Mutating a minibinder against amino-acid acetyltransferase

The target was the amino-acid acetyltransferase from Planctomycetota: MDDSIPPDPAPQPSQSSQTQPANEPFIEGSFPTGVTIRQALPSDAAAIHALLRPYVVQRQLLSRTEAEVIELTRHGFMAVRTVEDREQCIGFAAIEIYSAKLAELLSLAVHHDYRNVGVGKALVESCVGRARDLGVMEVMAISSSELFFQTCGFDYSLPDQKKAFFCQLRPRHPT

The starting design was a minibinder of 73 residues: REELTPDDREFLRRLKERIRRFLERRRRNEEEGDPEEEFALPEEKIRLIAIGKFLLALVDDPEFRALFDELEQ

This is the structural model for those sequences.
Amino acid sequence: MDDSIPPDPAPQPSQSSQTQPANEPFIEGSFPTGVTIRQALPSDAAAIHALLRPYVVQRQLLSRTEAEVIELTRHGFMAVRTVEDREQCIGFAAIEIYSAKLAELLSLAVHHDYRNVGVGKALVESCVGRARDLGVMEVMAISSSELFFQTCGFDYSLPDQKKAFFCQLRPRHPT
Amino acid sequence: REELTPDDREFLRRLKERIRRFLERRRRNEEEGDPEEEFALPEEKIRLIAIGKFLLALVDDPEFRALFDELEQ
Repeated sequence: MDDSIPPDPAPQPSQSSQTQPANEPFIEGSFPTGVTIRQALPSDAAAIHALLRPYVVQRQLLSRTEAEVIELTRHGFMAVRTVEDREQCIGFAAIEIYSAKLAELLSLAVHHDYRNVGVGKALVESCVGRARDLGVMEVMAISSSELFFQTCGFDYSLPDQKKAFFCQLRPRHPT
Repeated sequence: REELTPDDREFLRRLKERIRRFLERRRRNEEEGDPEEEFALPEEKIRLIAIGKFLLALVDDPEFRALFDELEQ
């Protein structure tokens, strides 16, 4: 029945493998040279729409019209790479503010060539920073990327809520 | 016990409306079978449940509780 992974308005950087190369140096702030994060503008909507399209095709994000993407830019951030004085959009994320108490992080997408080098985290941090500056109490995200969002300071549930634990004895869905 | 701010009341109002629209979309899809909705409806349900649980921690509104119970079906 549920053969698809639920789409997540905050698309995920790829998860790290079970093992990491043992000789890889720890490099704090390994953000790619030449990439910056900036406020998205309505004029960026076409580039953002194009960035999101592979995720929509793979059913990782819901489809949005270009007009809907324009609305997302109001509290949205782009990662851009500048090549010969032209900007290339390589990442995007936005928040929707429901109230002074809750916002949702949406449409997180990073170009596949720039995954796992801190771009996604920087976009999330920019969105969270915007929500903080606006006085929002909490930011939520709906995602299957548990470990990534935990590195960004998110937790599974609201504080003080009990969690349900499951022991799977058979697959829930036939293959 | 905290009184609802005007912002809290607007949040509640908007969420109720969004849940009602979801229920109508689900009912319509059961009759018509739209492939786009077969992906979009589960996503919206998960989102509405998450937001609704957050709001249930803040408000005691019988109409909202009834809508939320219907949503979870």

Every structure and binding effect described here was predicted by computation, and none was measured.

Mutant 1. Ile46→Tyr, in the binder's second helix, was predicted to bind far worse than the starting design. Isoleucine had rested against the target's Ile142, a natural pairing of aliphatic side chains. With tyrosine, the binder could not be placed reliably, so the new contacts were unknown. The larger ring and its hydroxyl may not have fitted there. The starting sequence remained the working design.

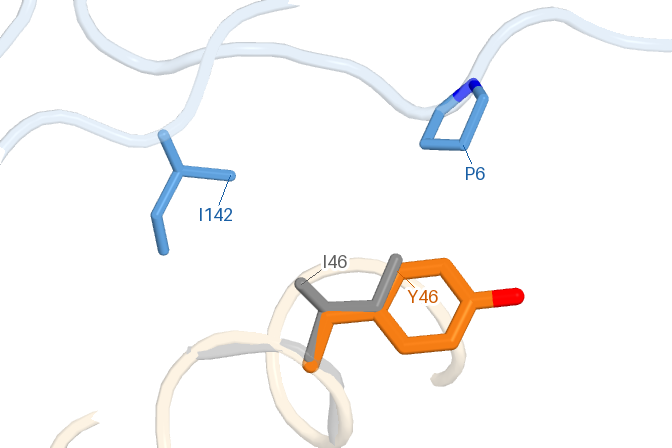
Ile46→Tyr is laid onto the earlier pose near target Pro6 and Ile142, with the old side chain in gray, the new one in orange and target residues in blue. Only one of the repeated predictions is pictured each time, with dashes for its possible hydrogen bonds; the description keeps to bonds found in a majority of the models.

Mutant 2. Glu3→Pro + Phe54→Lys left predicted affinity about the same. Binder position 3, in a loop, had no lasting contact with the target in either form. On the second helix, Phe54 had lain against the target's Lys101, Leu102 and Glu138, whereas lysine formed a salt bridge with Glu138, and the binder shifted. The charge pair may have roughly offset the lost packing. Neither mutation was kept.

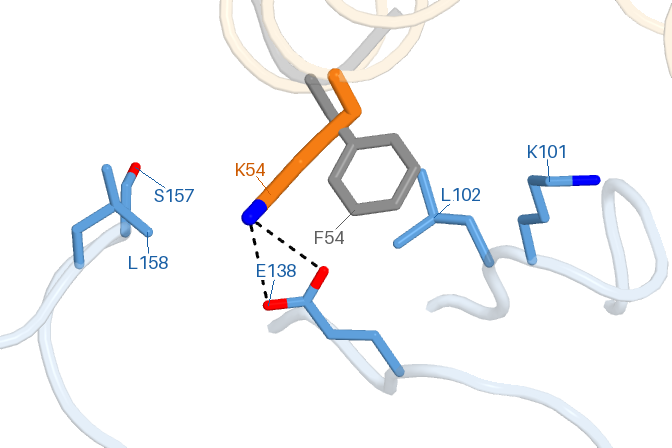
Phe54→Lys is shown with target Lys101, Leu102 and Glu138.

Mutant 3. Leu15→Ile + Phe54→Lys was predicted to bind better. Lys54 again traded aromatic packing for a salt bridge to the target's Glu138, while position 15, on the binder's first helix, made no consistent target contact before or after. Since the previous mutant also carried this lysine, the bridge alone did not explain the gain, and an indirect effect of Ile15 was only a possibility. Both mutations entered the working design.

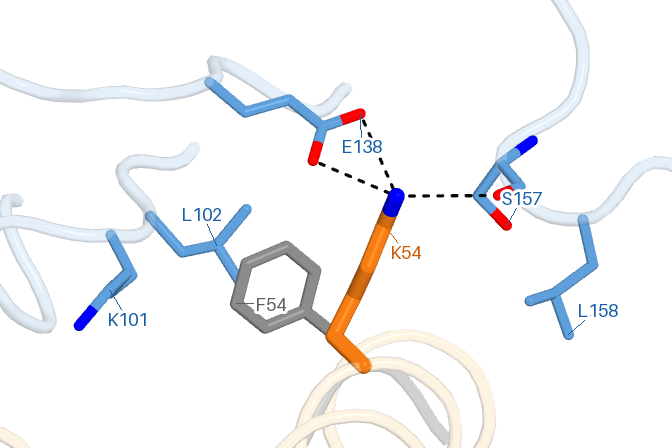
Phe54→Lys appears among target Lys101, Leu102, Glu138, Ser157 and Leu158.

Mutant 4. Ile51→Glu was computed to be highly unfavorable. From the second helix, Ile51 had nestled against the target's Tyr98, Leu102 and Met140, a largely hydrophobic patch on its strands. The mutant yielded no trustworthy bound structure. A likely reason was the cost of stripping water from a carboxylate to bury it among nonpolar groups. The working design kept isoleucine.

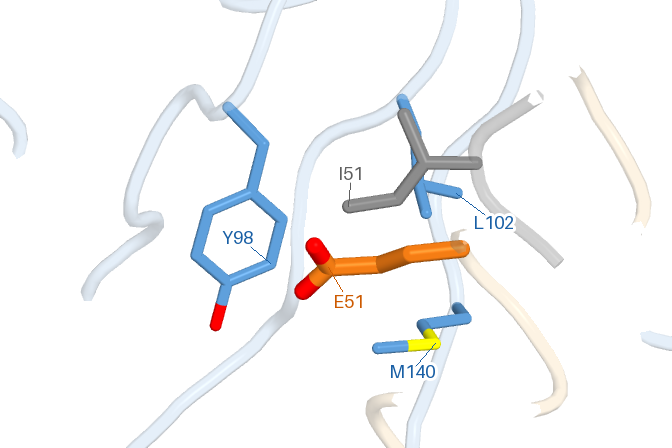
Ile51→Glu is shown beside target Tyr98, Leu102 and Met140.

Mutant 5. Glu36→Ser made little difference to predicted binding. Neither side chain engaged the target consistently from this spot on the second helix. A salt bridge appeared between the binder's Glu38 and the target's Arg59, but it brought no evident net benefit, and the mutation was set aside.

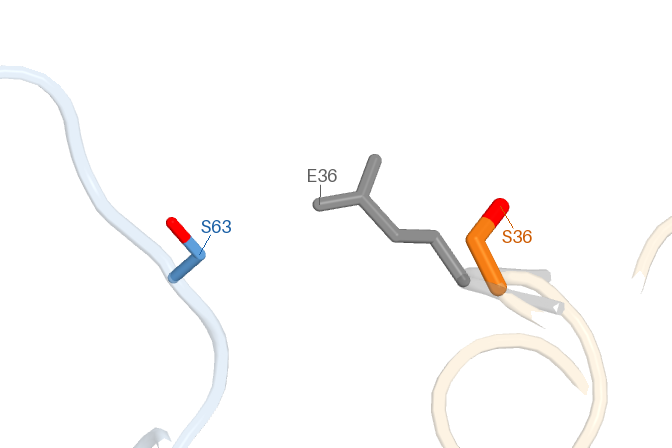
Glu36→Ser is drawn with target Ser63.

Mutant 6. With Glu36→Met + Phe39→Tyr + Glu43→Leu + Ala50→Val, all on the second helix, predicted affinity was lower. Phe39 had covered Arg59, Leu61 and Leu62 in a target loop; tyrosine retained only Leu62 and added a hydrogen bond to the backbone of that loop's Gln60. Leu43 kept glutamate's contact with target Leu62 and also reached Ile142. Val50 pressed on target Met140, which alanine had only grazed, and Met36 found no partner. Binder Arg18 also paired with target Glu96. Poorer loop packing may have outweighed these additions, though no single mutation could be blamed. None was retained.

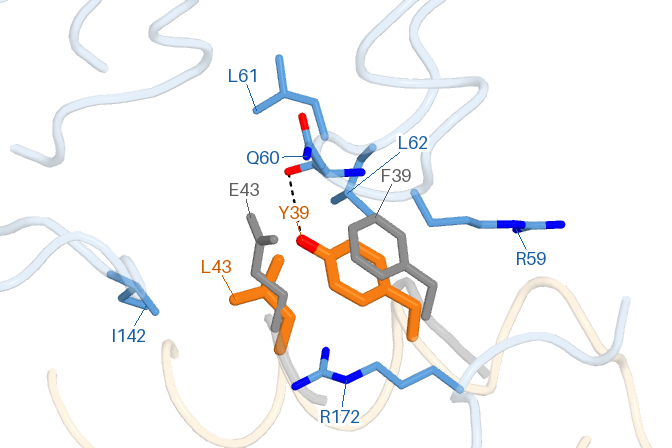
Phe39→Tyr + Glu43→Leu is shown with target Arg59, Gln60, Leu61, Leu62 and Ile142.

Mutant 7. Glu43→Ile made the binder more likely to bind, by the model. Both side chains leaned on the target's Leu62, so the partner stayed the same while the chemistry changed. A branched hydrocarbon probably suited that leucine better than a charged group did. The similar Leu43 had appeared in the previous mutant, where the accompanying mutations could have masked any benefit. Ile43 joined the working design.

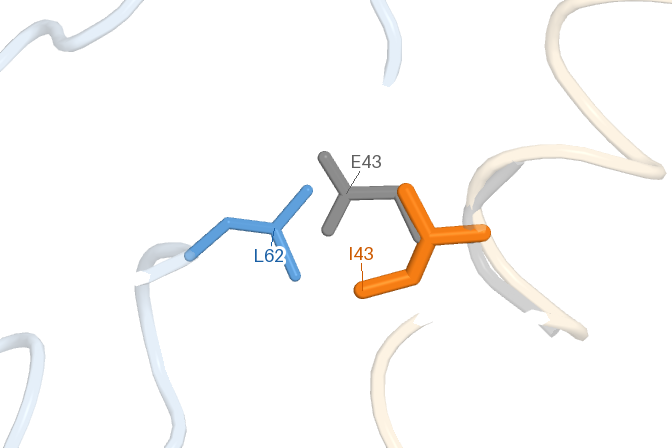
Glu43→Ile is shown next to target Leu62.

Mutant 8. Leu58→Trp was predicted to bind worse. At this position, farther along the second helix, tryptophan lay against the target's Lys101 just as leucine had, but the contact between binder Ile43 and target Leu62 disappeared. The bulky ring gained no new partner and may have disturbed the seating of the helix. It was not carried forward.

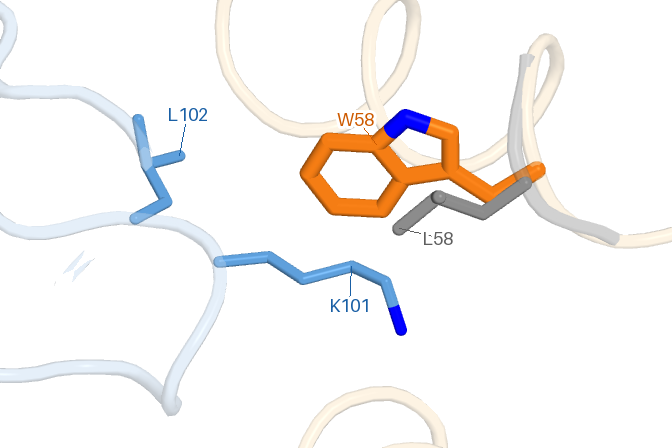
Leu58→Trp is drawn beside target Lys101 and Leu102.

Mutant 9. For Asp8→Glu + Phe11→Gln + Phe39→Met + Lys53→Arg, predicted affinity was far lower. On the first helix, Glu8 lost the salt bridge that aspartate had made with target Lys101. Phe11 had touched target Tyr98, Ser99 and Leu102, whereas glutamine reached only Ser99. Met39 preserved the loop contacts, and Arg53 lost a faint contact with target Leu158. The binder moved: its Asp7 and Arg14 lost hydrogen bonds to the target backbone, although its Arg47 and Ala50 gained packing on target Tyr98 and Met140, respectively. A loosened first helix was a plausible cause, and the set was discarded.

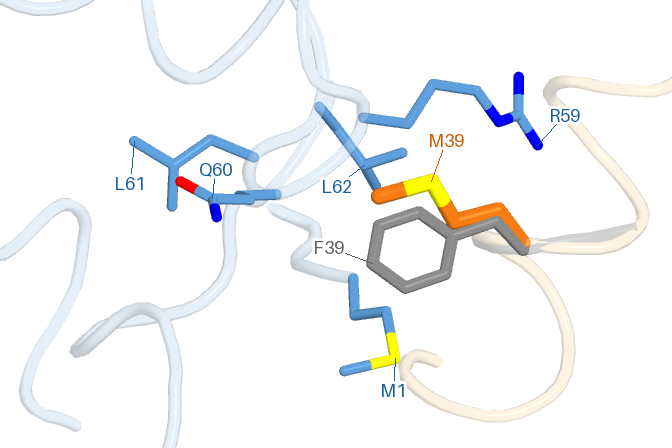
Phe39→Met is shown near target Arg59, Gln60, Leu61 and Leu62, with the old binder laid onto the new pose.

Mutant 10. Phe11→Trp + Lys45→Arg + Lys53→Arg + Leu58→Ile was computed to be favorable. Trp11 kept phenylalanine's contacts with target Tyr98, Ser99 and Leu102 and extended them to Lys101. Ile58 took over leucine's contact with that same lysine, while neither new arginine held on to the target. Elsewhere, binder Phe39 gained target Gln60, and binder Arg14 lost its hydrogen bond to the backbone of target Tyr98. The broader ring at position 11 offered an appealing explanation, but it was not tested alone. All four mutations passed into the working design.

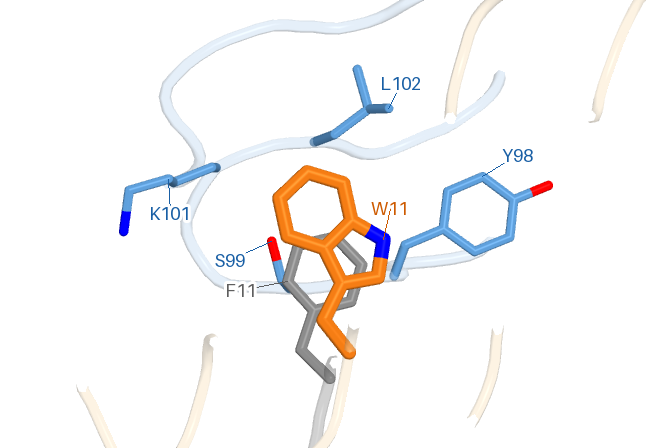
Phe11→Trp is shown against target Tyr98, Ser99, Lys101 and Leu102.

Mutant 11. Phe39→His + Glu44→Leu was less likely to bind, by the model. Phenylalanine had spanned the target loop from Arg59 through Leu62, but the smaller, more polar histidine held only Arg59. Leu44, on the second helix, merely brushed target Asp2, where glutamate had made no lasting contact. The binder shifted, and its Arg18 and Glu36 formed salt bridges with target Glu96 and Arg59, respectively. These apparently did not make up for the lost packing, and the pair was dropped.

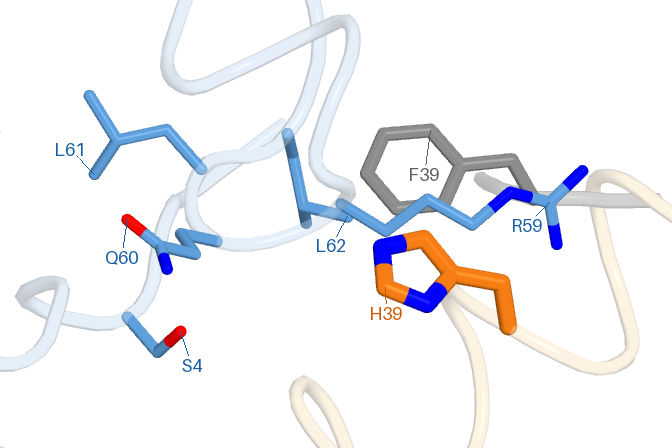
Phe39→His is drawn with target Ser4 and the loop from Arg59 to Leu62.

Mutant 12. Glu36→Asp + Ala40→Val + Glu44→Lys + Ile51→Leu was predicted to bind much worse. Position 36 exchanged a hydrogen bond to target Ser63 for a salt bridge to Arg59. Val40 stayed on target Leu62, and Lys44 joined it. Leu51 touched target Tyr98 and Met140, where isoleucine had touched Tyr98 and Leu102. As the binder moved, its Asp8 and Arg14 gained contacts while its Asp7, Trp11 and Phe39 each gave some up. Altered shape at position 51 or crowding around target Leu62 could have been responsible. The working design was unchanged.

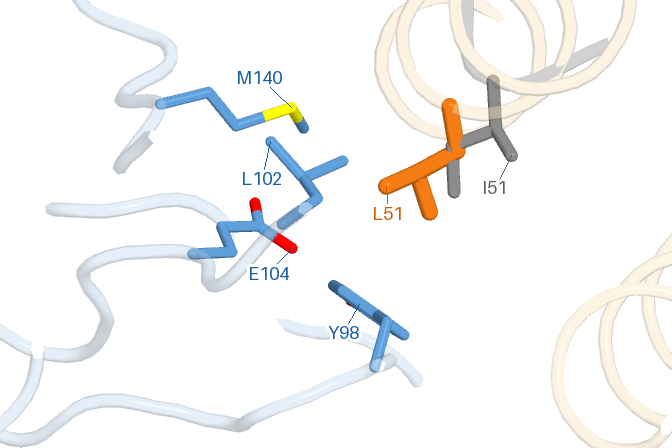
Ile51→Leu appears among target Tyr98, Leu102, Glu104 and Met140.

Mutant 13. Ile19→Met was computed to be roughly neutral. This position on the first helix had no persistent target contact with either residue, so exchanging one hydrophobic side chain for another presumably left the binding surface much as it was. Isoleucine stayed.

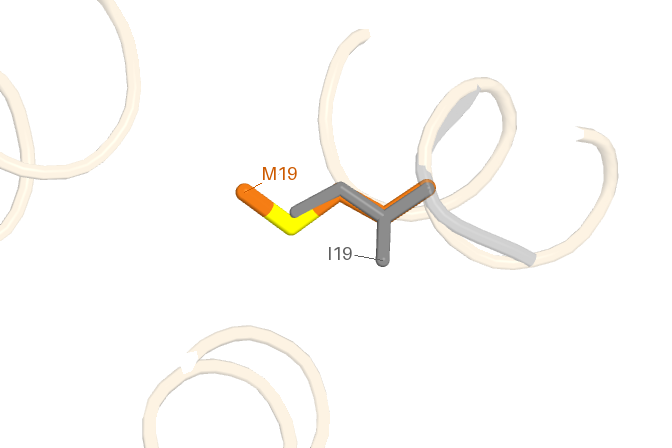
Ile19→Met is shown with the old binder laid onto the new pose and no target residue close enough to draw.

Mutant 14. With Arg18→Leu + Phe39→Leu, predicted affinity was much lower. Arg18, on the first helix, had skimmed target Glu96 and Tyr98, and leucine lost even that. Leu39 held the target's Arg59 and Leu62 but released Gln60 and Leu61, and the binder changed position. Hydrophobicity alone may not have replaced the flat ring, although losing the arginine could also have mattered. Neither mutation was adopted.

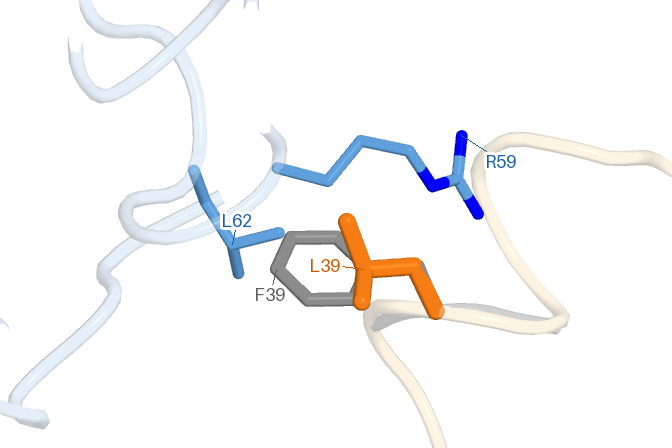
Phe39→Leu is shown beside target Arg59 and Leu62, with the old binder laid onto the new pose.

Mutant 15. Arg14→Met + Phe39→Met + Ala40→Gln + Glu44→Lys was far less likely to bind, by the model. Met14 gained contact with target Tyr98, Gln40 and Lys44 both lay on target Leu62, and binder Arg18 paired with target Glu96. Met39, however, kept only Arg59 of the target loop. Methionine had covered more of that loop in mutant 9, so its new neighbors may have competed for room around Leu62. The working design took none of these mutations.

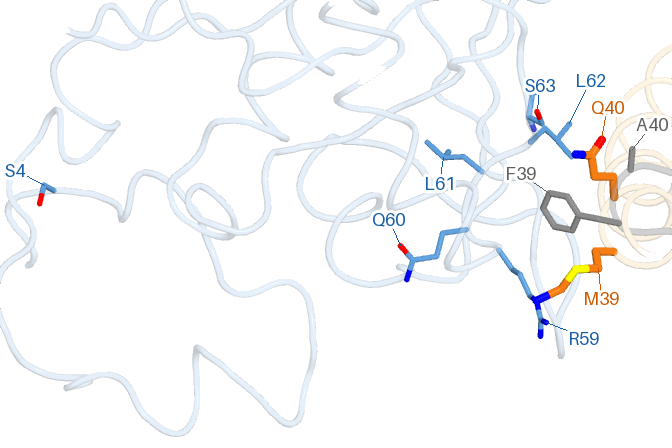
Phe39→Met + Ala40→Gln is drawn with target Ser4 and the loop from Arg59 to Ser63.

Mutant 16. Trp11→Phe + Phe39→Glu was computed to be unfavorable. Restoring Phe11 gave up the ring's contact with target Lys101. Glu39 touched only Arg59 in the target loop and formed no salt bridge, despite the opposite charges. Binder Asp7 gained packing on target Ala100, and binder Arg14 linked to target Glu96 and the Tyr98 backbone. Reduced aromatic packing at either site could have explained the decline, and both mutations were left behind.

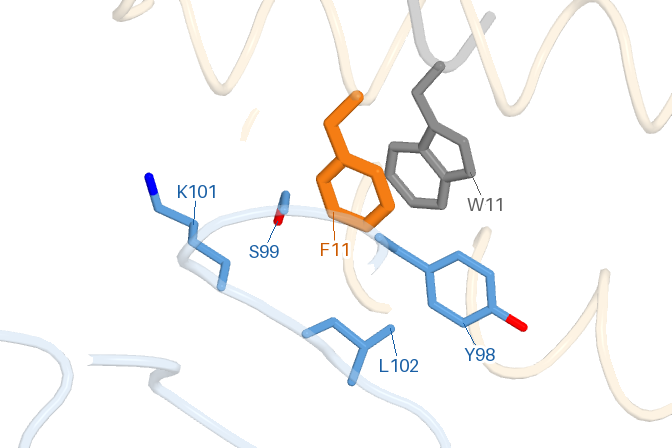
Trp11→Phe is shown with target Tyr98, Ser99, Lys101 and Leu102.

The best design overall was mutant 10, which was predicted to bind far better than the start, with a confidently modelled interface. It had accumulated Phe11→Trp + Leu15→Ile + Glu43→Ile + Lys45→Arg + Lys53→Arg + Phe54→Lys + Leu58→Ile.

Its sequence was: REELTPDDREWLRRIKERIRRFLERRRRNEEEGDPEEEFALPIERIRLIAIGRKLLAIVDDPEFRALFDELEQ

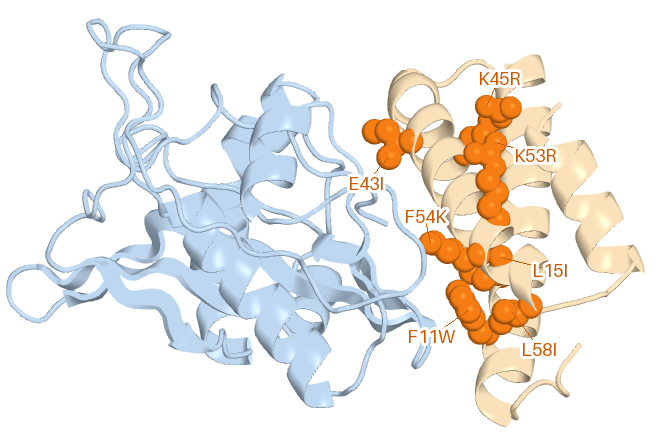
The whole final complex is shown with the target in pale blue, the binder in pale orange and the side chains that differ from the start as orange spheres.

Against this target, the predictions favored two aromatic anchors. Tryptophan at binder position 11 covered target Tyr98, Ser99, Lys101 and Leu102, and phenylalanine at 39 covered the target loop from Arg59 to Leu62. Every mutant that replaced Phe39 was predicted to bind worse, though each carried other mutations too. Along the second helix, the predictions favored compact hydrophobic side chains: Ile46 against target Ile142, Ile51 against target Tyr98 and Leu102, and leucine or isoleucine at 58 against target Lys101. Isoleucine was preferred to glutamate at 43, where it first touched target Leu62 and, in the final complex, Ser4.

Around this packing, the favored design paired binder Asp8, Arg47 and Lys54 with the opposite charges of target Lys101, Glu104 and Glu138, respectively, and binder Asp7 hydrogen-bonded to the backbone of target Ala100. The separate worth of these polar links was not established. The clearest things to avoid, each computed to be unfavorable on its own, were tyrosine at 46, glutamate at 51 and tryptophan at 58. More broadly, the predictions favored preserving close aromatic and aliphatic packing over trading it for extra salt bridges to the target's Arg59 or Glu96.